# Nanobody variants against a DNA-packaging protein

Target, a DNA-packaging protein (possibly a single domain of it): MDFLAKVKTALGITSDYMDDLLSVYIDEVKQYMLGAGVDPMVVESEKSTGCIIRGVADLWNYGKGDATLSPYFRERVVQLCREDA

Starting nanobody, numbered sequentially along the chain: QVQLVESGGGLVQAGGSLRLSCAASGATSSLRVYTWFRQAPGKEREFVAAVYKVRGVTTYLPSVKGRFTISRDNAKNTVYLQMSSLKPEDTAVYYCGGSENLEVDYEEDIDYWGQGTQVTVSS

Co-folded model of the target and the binder:
Amino acid sequence: MDFLAKVKTALGITSDYMDDLLSVYIDEVKQYMLGAGVDPMVVESEKSTGCIIRGVADLWNYGKGDATLSPYFRERVVQLCREDA
Amino acid sequence: QVQLVESGGGLVQAGGSLRLSCAASGATSSLRVYTWFRQAPGKEREFVAAVYKVRGVTTYLPSVKGRFTISRDNAKNTVYLQMSSLKPEDTAVYYCGGSENLEVDYEEDIDYWGQGTQVTVSS
Repeated sequence: MDFLAKVKTALGITSDYMDDLLSVYIDEVKQYMLGAGVDPMVVESEKSTGCIIRGVADLWNYGKGDATLSPYFRERVVQLCREDA
Repeated sequence: QVQLVESGGGLVQAGGSLRLSCAASGATSSLRVYTWFRQAPGKEREFVAAVYKVRGVTTYLPSVKGRFTISRDNAKNTVYLQMSSLKPEDTAVYYCGGSENLEVDYEEDIDYWGQGTQVTVSS
């Protein structure tokens, strides 16, 4: 599933210049989800849309200092681990 | 506080190459992106290229893609713009920029600027 358009809409980003950066962030979020035990088919499904948007928003909107994935995002990942594709 | 100092501008014939350098100093650890913009006479400052600290992701103005390469040397805290196949329309003052924000569309998005370096491409 292509999440880029949904992420851009959720973050209010209209420019194409950030497409490659956002794709890197989407991949990082997907890799975290896979490492946490989410089924690969679930990761690529509509069930993951909200979780991917949240994770990218966490990476995108951090203030000064280190970017980090929020506790809320991590809790959603645990919930998705119980889902089948 | 961040200081950016450009160098490497000059006069070059069409089809030629030039490498711009941008030495960054000060509180650079908070920067998330380095950019090059350019401003031709009578025009607004326009985005040319950006390199993000995250995985070295790059993005380019479409008209320079394939001809210009932005890169970063972490050890020297220096950003480069390698320009090749130069055309007269590339004539401009080139500005190095650095930002804590990830958006690079517009001059207003960029937190810190260098003084600029003139590039002149003769036909």

All structures and binding effects here were computed, and none is an experimental finding.

## 1. Asp105Val

Asp105Val, applied to the starting nanobody, yielded a looser predicted binder. Asp105, in CDR3, had formed a hydrogen bond with Ser15 in a target loop, which valine's hydrocarbon side chain cannot do. The variant had no reliable modelled pose, so the lost bond was only a plausible cause. The starting design remained the baseline.

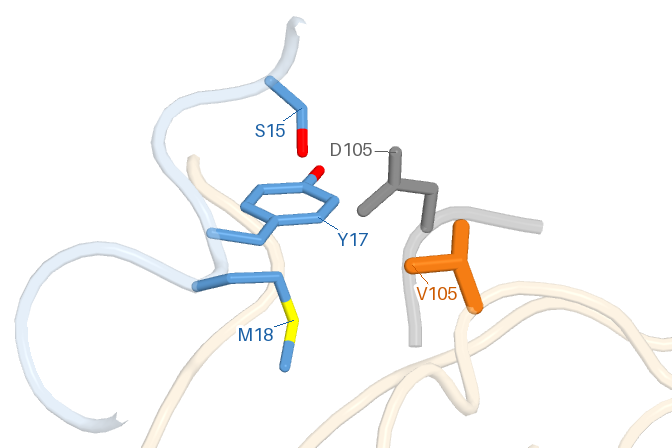
Asp105Val beside target Ser15, Tyr17 and Met18, with the old side chain in gray, the new one in orange and target residues in blue. The close-ups each come from a single predicted structure, whose polar contacts are dashed; the text counts only contacts that most of the models share.

## 2. Leu102Pro

Leu102Pro was expected to improve binding. In CDR3, leucine had rested against target Leu21, Tyr25 and Trp60, whereas proline met only Trp60. Since the contact shrank, the benefit may have come from proline's ring holding the loop in a favorable shape. This variant became the baseline.

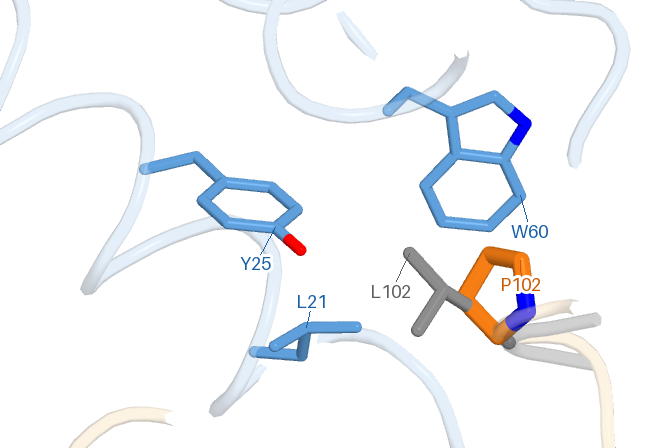
Leu102Pro with target Leu21, Tyr25 and Trp60.

## 3. Arg32Leu

Swapping in Arg32Leu left the nanobody a much weaker binder in the prediction. Arg32, in CDR1, had hydrogen-bonded to target Tyr25 and the backbone of Leu59 and Trp60, while lying against Gly63 and Lys64. Leucine has neither arginine's reach nor its donor groups, which probably mattered here. No dependable pose emerged, and the edit was dropped.

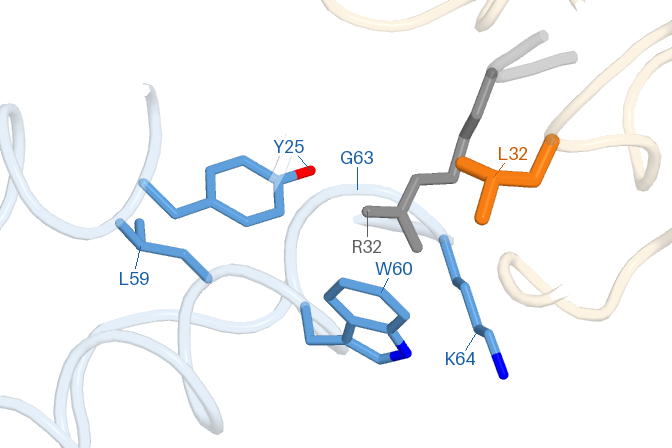
Arg32Leu with target Tyr25, Leu59, Trp60, Gly63 and Lys64.

## 4. Glu103Tyr + Asp105Ser

Grafting Glu103Tyr + Asp105Ser onto the baseline greatly loosened its predicted grip. Glu103 had lain against target Met18 and Trp60, and Asp105 had bonded to target Ser15. The pair removed acidic groups from CDR3 and added a bulky ring, but the complex could not be placed with confidence, and neither edit could be blamed alone. Both were discarded.

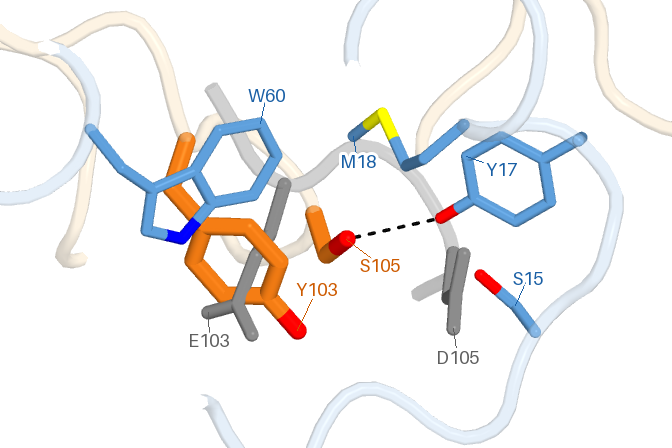
Glu103Tyr + Asp105Ser with target Ser15, Tyr17, Met18 and Trp60.

## 5. Val104Phe

Val104Phe in CDR3 sharply weakened modelled binding. The binder's valine had sat against target Met18. Phenylalanine is also hydrophobic but considerably larger, so crowding was a possible explanation, though there was no trustworthy pose to confirm it. Valine stayed.

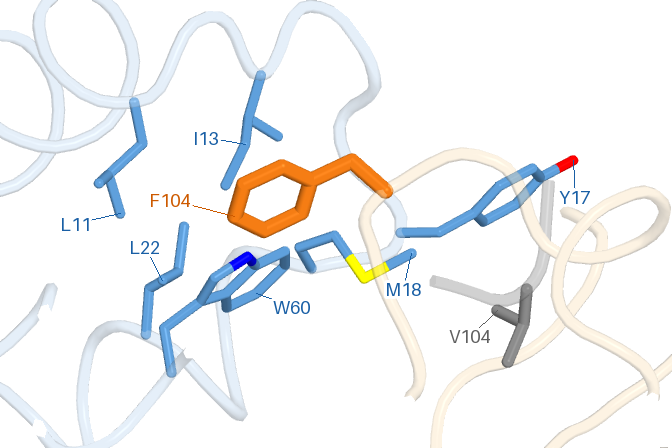
Val104Phe laid onto the earlier design's pose, with nearby target residues including Tyr17, Met18, Leu22 and Trp60.

## 6. Tyr52Trp

For the Tyr52Trp variant, predicted binding probably improved. Tyrosine at this CDR2 position had touched target Leu21, and tryptophan kept that contact while extending to Met18. Its broader ring system appeared to cover more of this hydrophobic helical surface. The edit joined Leu102Pro in the baseline.

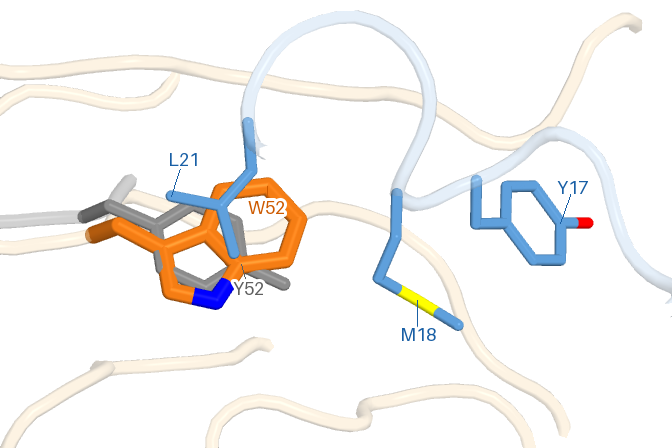
Tyr52Trp with target Tyr17, Met18 and Leu21.

## 7. Thr59Ile + Pro102Ile

Thr59Ile + Pro102Ile yielded a far looser binder in the model. Thr59, in CDR2, had hydrogen-bonded to the backbone of target Tyr17; isoleucine touched Tyr17 and Met18 but lacked the hydroxyl for that bond. Ile102 reached target Leu21 and Tyr25 as well as Trp60.

Elsewhere, the binder's Asp105 switched its hydrogen bond from Ser15 to Tyr17, Phe47 left Tyr17, and Glu103 left Met18. The added hydrophobic contact apparently did not compensate, although the edits' separate effects were unresolved. Neither was kept.

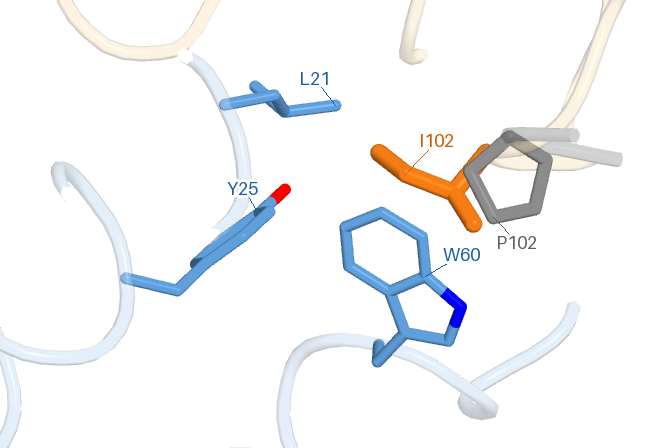
Pro102Ile with target Leu21, Tyr25 and Trp60.

## 8. Thr59Tyr

Thr59Tyr was expected to weaken binding greatly. The new ring lay against target Tyr17, but the backbone hydrogen bond vanished, presumably because tyrosine holds its hydroxyl much farther out than threonine does. The binder's Trp52 and Glu103 also lost Met18, and Phe47 lost Tyr17, while Val54 gained Val24 and Asp105 gained Tyr17. The baseline was unchanged.

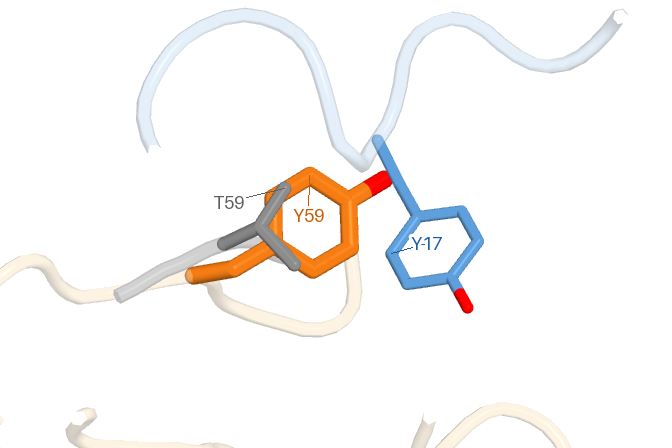
Thr59Tyr with target Tyr17.

## 9. Arg32Lys

Swapping in Arg32Lys left a much weaker predicted binder. Lysine preserved the positive charge but only grazed target Trp60, Asn61, Gly63 and Gly65, reproducing none of arginine's hydrogen bonds. The binder's Thr59 also lost its bond to Tyr17, and Glu103 its contact with Trp60. This suggested that the site needed arginine's flat, multi-donor guanidinium group as opposed to charge alone, and Arg32 was retained.

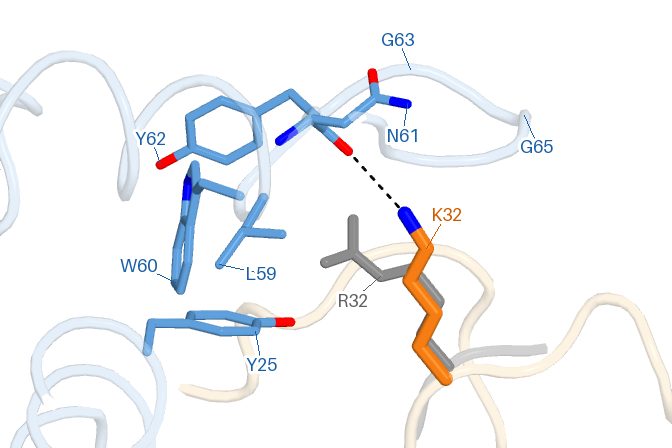
Arg32Lys with target Tyr25 and the stretch around Leu59, Trp60 and Gly63.

## 10. Val33Ala + Asn101Gly

Grafting Val33Ala + Asn101Gly onto the baseline improved its predicted grip. Neither position, in CDR1 and CDR3 respectively, touched the target consistently before or after. The binder's Asp105 gained contact with Tyr17 and Val57 lost Leu21, which did little to explain the result. Smaller residues may have let the loops settle more comfortably. Both edits entered the baseline, their individual contributions unknown.

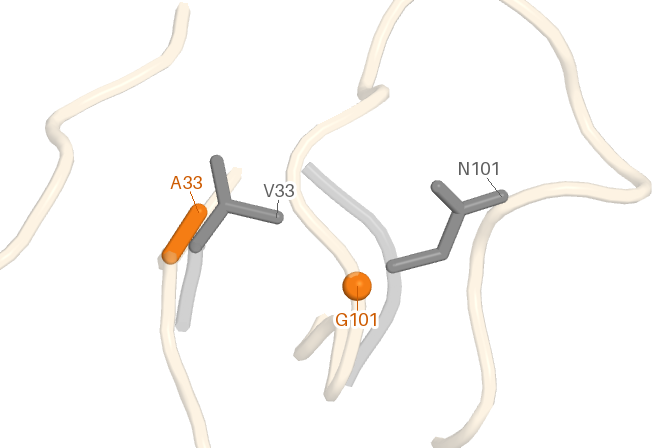
Val33Ala + Asn101Gly, with no target residue near enough to be drawn.

## 11. Val54Phe

Val54Phe in CDR2 weakened computed binding. Valine had touched target Tyr25, and phenylalanine spread onto Val24 and Glu28 too. The binder's Val57 regained Leu21, but Thr59 lost its hydrogen bond to the Tyr17 backbone. A large nonpolar ring beside acidic Glu28 may have been a poor fit despite the wider contact. The edit was not adopted.

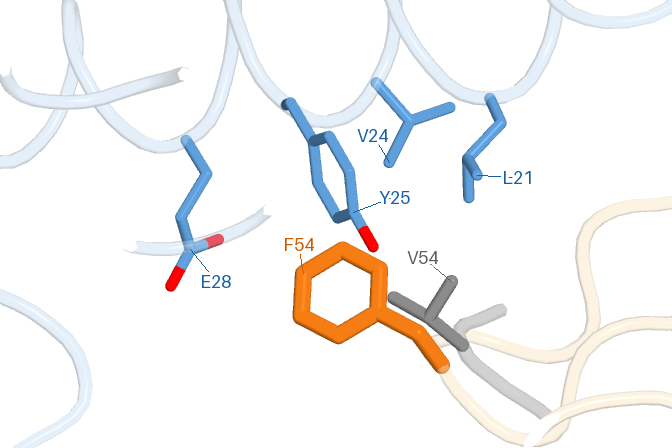
Val54Phe with target Leu21, Val24, Tyr25 and Glu28.

## 12. Asp111Leu

For the Asp111Leu variant, predicted binding probably persisted about unchanged. Neither residue at this CDR3 position made lasting contact with the target, consistent with the exchange of a charge for a hydrophobic group mattering little. The baseline kept Asp111.

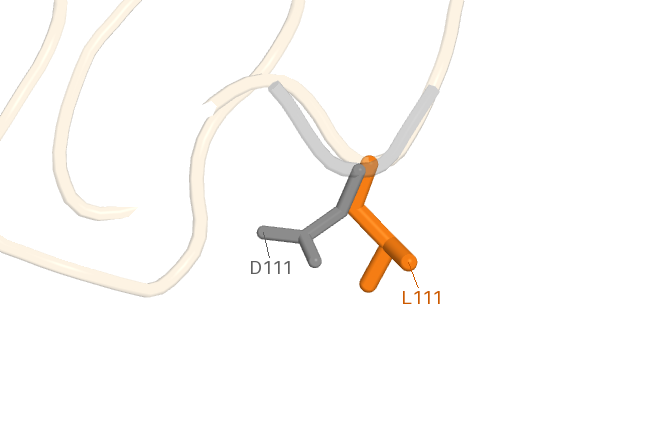
Asp111Leu, with no target residue within drawing range.

## 13. Val54Phe + Glu103Thr

Val54Phe + Glu103Thr yielded a looser predicted binder. Phe54 again covered target Val24, Tyr25 and Glu28, while Thr103 kept glutamate's contacts with Met18 and Trp60. The binder's Thr59 held its hydrogen bond this time, so losing that bond was unlikely to be the whole problem with Phe54. The outcome resembled that of Val54Phe alone, leaving no clear effect to assign to Thr103. Neither edit was carried forward.

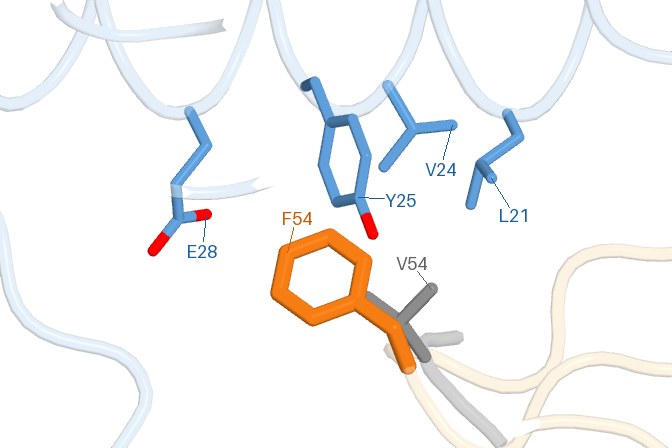
Val54Phe with target Leu21, Val24, Tyr25 and Glu28.

## 14. Trp52Tyr + Thr58Lys

Trp52Tyr + Thr58Lys was expected to weaken binding substantially. Returning to tyrosine kept target Leu21 but gave up Met18, in line with variant 6. Lys58, like the CDR2 threonine it replaced, merely brushed target Asp20 and formed no salt bridge. The binder's Thr59 also stopped resting against Tyr17. The smaller ring probably contributed, but lysine's share was unknown, and both edits were dropped.

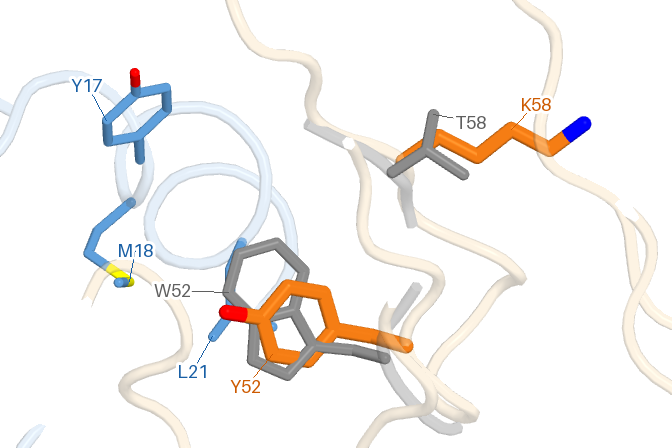
Trp52Tyr + Thr58Lys with target Tyr17, Met18 and Leu21.

## 15. Thr58Tyr

Swapping in Thr58Tyr left the nanobody a far weaker binder in the model, with no convincing pose. Threonine's marginal contact with target Asp20 did not explain so large an effect. The bulky ring might have disturbed the strand carrying the binder's Val57 and Thr59. Thr58 stayed.

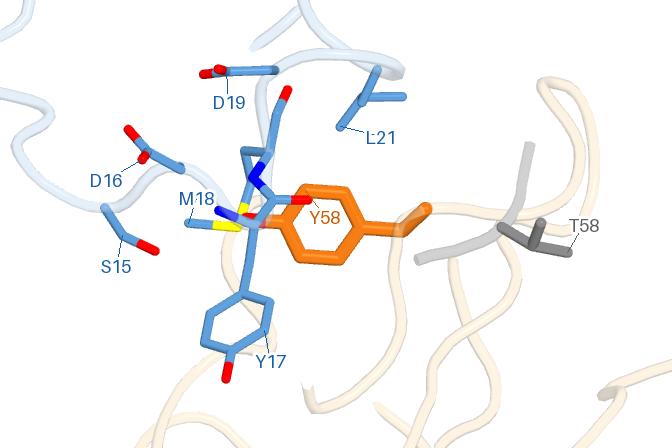
Thr58Tyr laid onto the earlier design's pose, with target Ser15 through Asp19 and Leu21.

## 16. Trp52Leu

Grafting Trp52Leu onto the baseline severely loosened its predicted grip, and the complex had no well-defined pose. Tryptophan had spanned target Met18 and Leu21. Taken with the tyrosine variants, this suggested that the patch called for a broad aromatic face, which leucine could not supply despite being hydrophobic. Trp52 was retained.

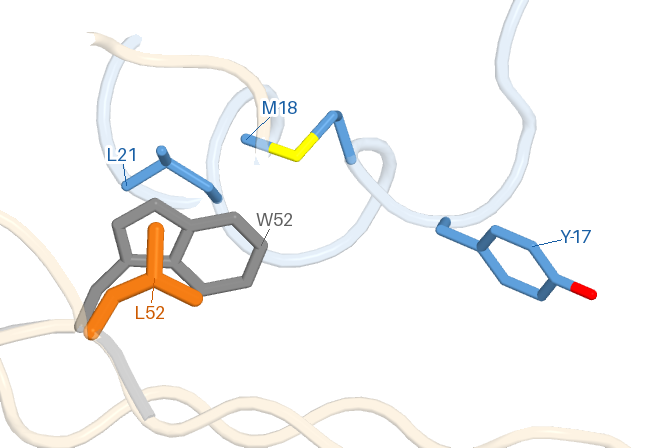
Trp52Leu with target Tyr17, Met18 and Leu21.

## 17. Arg32Ser

Arg32Ser in CDR1 weakened predicted binding. Serine only skimmed target Gly63 and appeared too short to replace the hydrogen bonds to Tyr25 and the Leu59 and Trp60 backbone. The binder's Val54 and Val57 both picked up Leu21. The setback was milder than with leucine or lysine, though those were tested on earlier baselines. Arginine stayed in place.

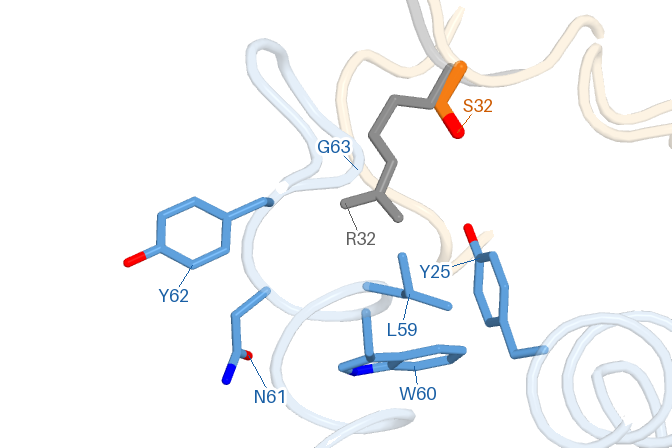
Arg32Ser with target Tyr25 and Leu59 through Gly63.

## 18. Thr59Ile

For the Thr59Ile variant, modelled binding probably deteriorated sharply. Isoleucine still touched target Tyr17 but could not bond to its backbone, and the binder's framework Pro62 lost contact with the same residue. Because isoleucine is beta-branched like threonine, the missing hydroxyl was the likeliest cause, with extra bulk perhaps contributing. This edit alone might have accounted for variant 7, and it was discarded.

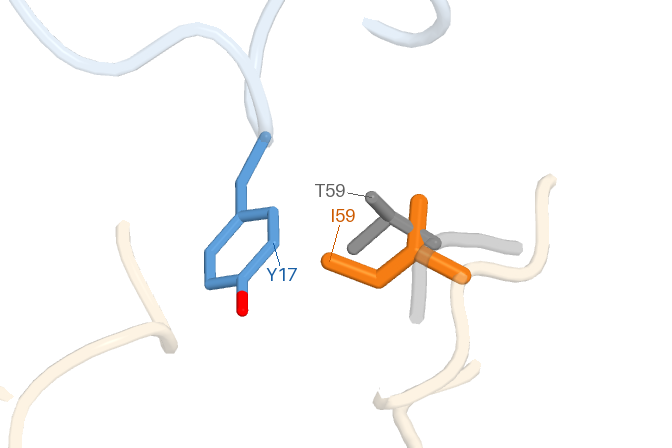
Thr59Ile with target Tyr17.

## 19. Pro102Leu

Pro102Leu yielded a much looser predicted binder. Leucine regained target Leu21 and Tyr25 alongside Trp60, but the binder's Arg32 lost its hydrogen bond to the Leu59 backbone. As in variant 2, proline did better with less contact, perhaps by shaping CDR3 or leaving room for Arg32. The baseline kept proline.

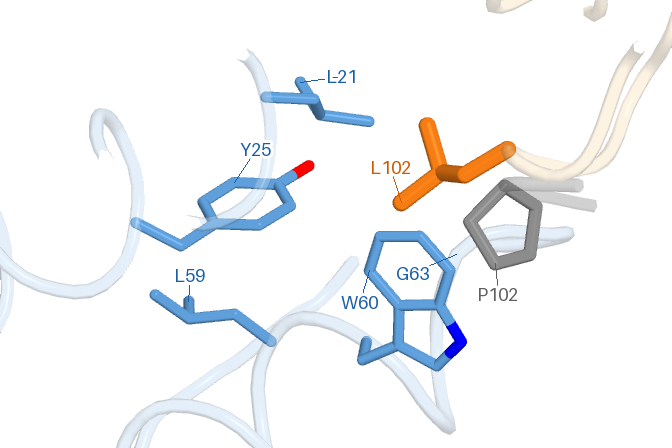
Pro102Leu with target Leu21, Tyr25, Leu59, Trp60 and Gly63.

## The resulting design

The best design was variant 10, carrying Val33Ala + Tyr52Trp + Asn101Gly + Leu102Pro. It was predicted to bind far better than the starting nanobody, with moderate confidence in the modelled interface.

Final sequence: QVQLVESGGGLVQAGGSLRLSCAASGATSSLRAYTWFRQAPGKEREFVAAVWKVRGVTTYLPSVKGRFTISRDNAKNTVYLQMSSLKPEDTAVYYCGGSEGPEVDYEEDIDYWGQGTQVTVSS

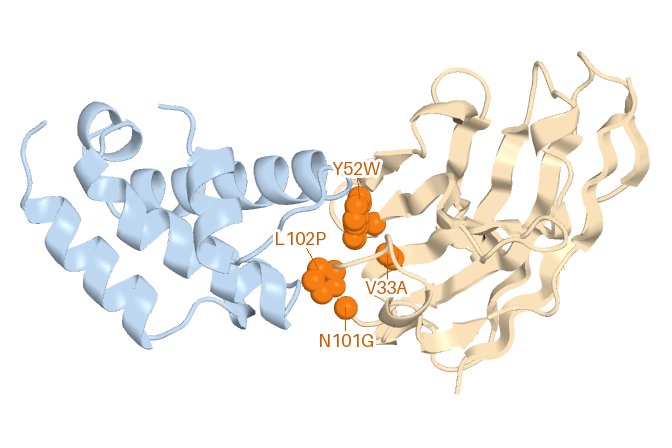
The final complex, with the target in pale blue, the binder in pale orange and side chains that differ from the start as orange spheres.

## What the target wants from a binder

The predictions favored precise hydrogen bonds around a hydrophobic center. Binder position 32 called for arginine to engage target Tyr25 and the Leu59 and Trp60 backbone. Position 59 called for threonine's short reach and hydroxyl at the Tyr17 backbone, and aspartate at 105 bonded to Ser15. The binder's Arg55, never varied, formed salt bridges with target Asp27 and Glu28, while framework Phe47 and Pro62 lay against Tyr17.

In the center, the models preferred tryptophan at binder position 52 over target Met18 and Leu21, a compact valine at 54 against Tyr25, and proline at 102 against Trp60. The small residues Ala33 and Gly101 helped as a pair without steady target contact.

The predictions argued against large aromatics at binder positions 54, 58, 59 and 104, a smaller side chain at 52, leucine at 102, and replacing the hydrogen-bonding residues with hydrophobic ones. Touching more of this target did not by itself improve predicted binding.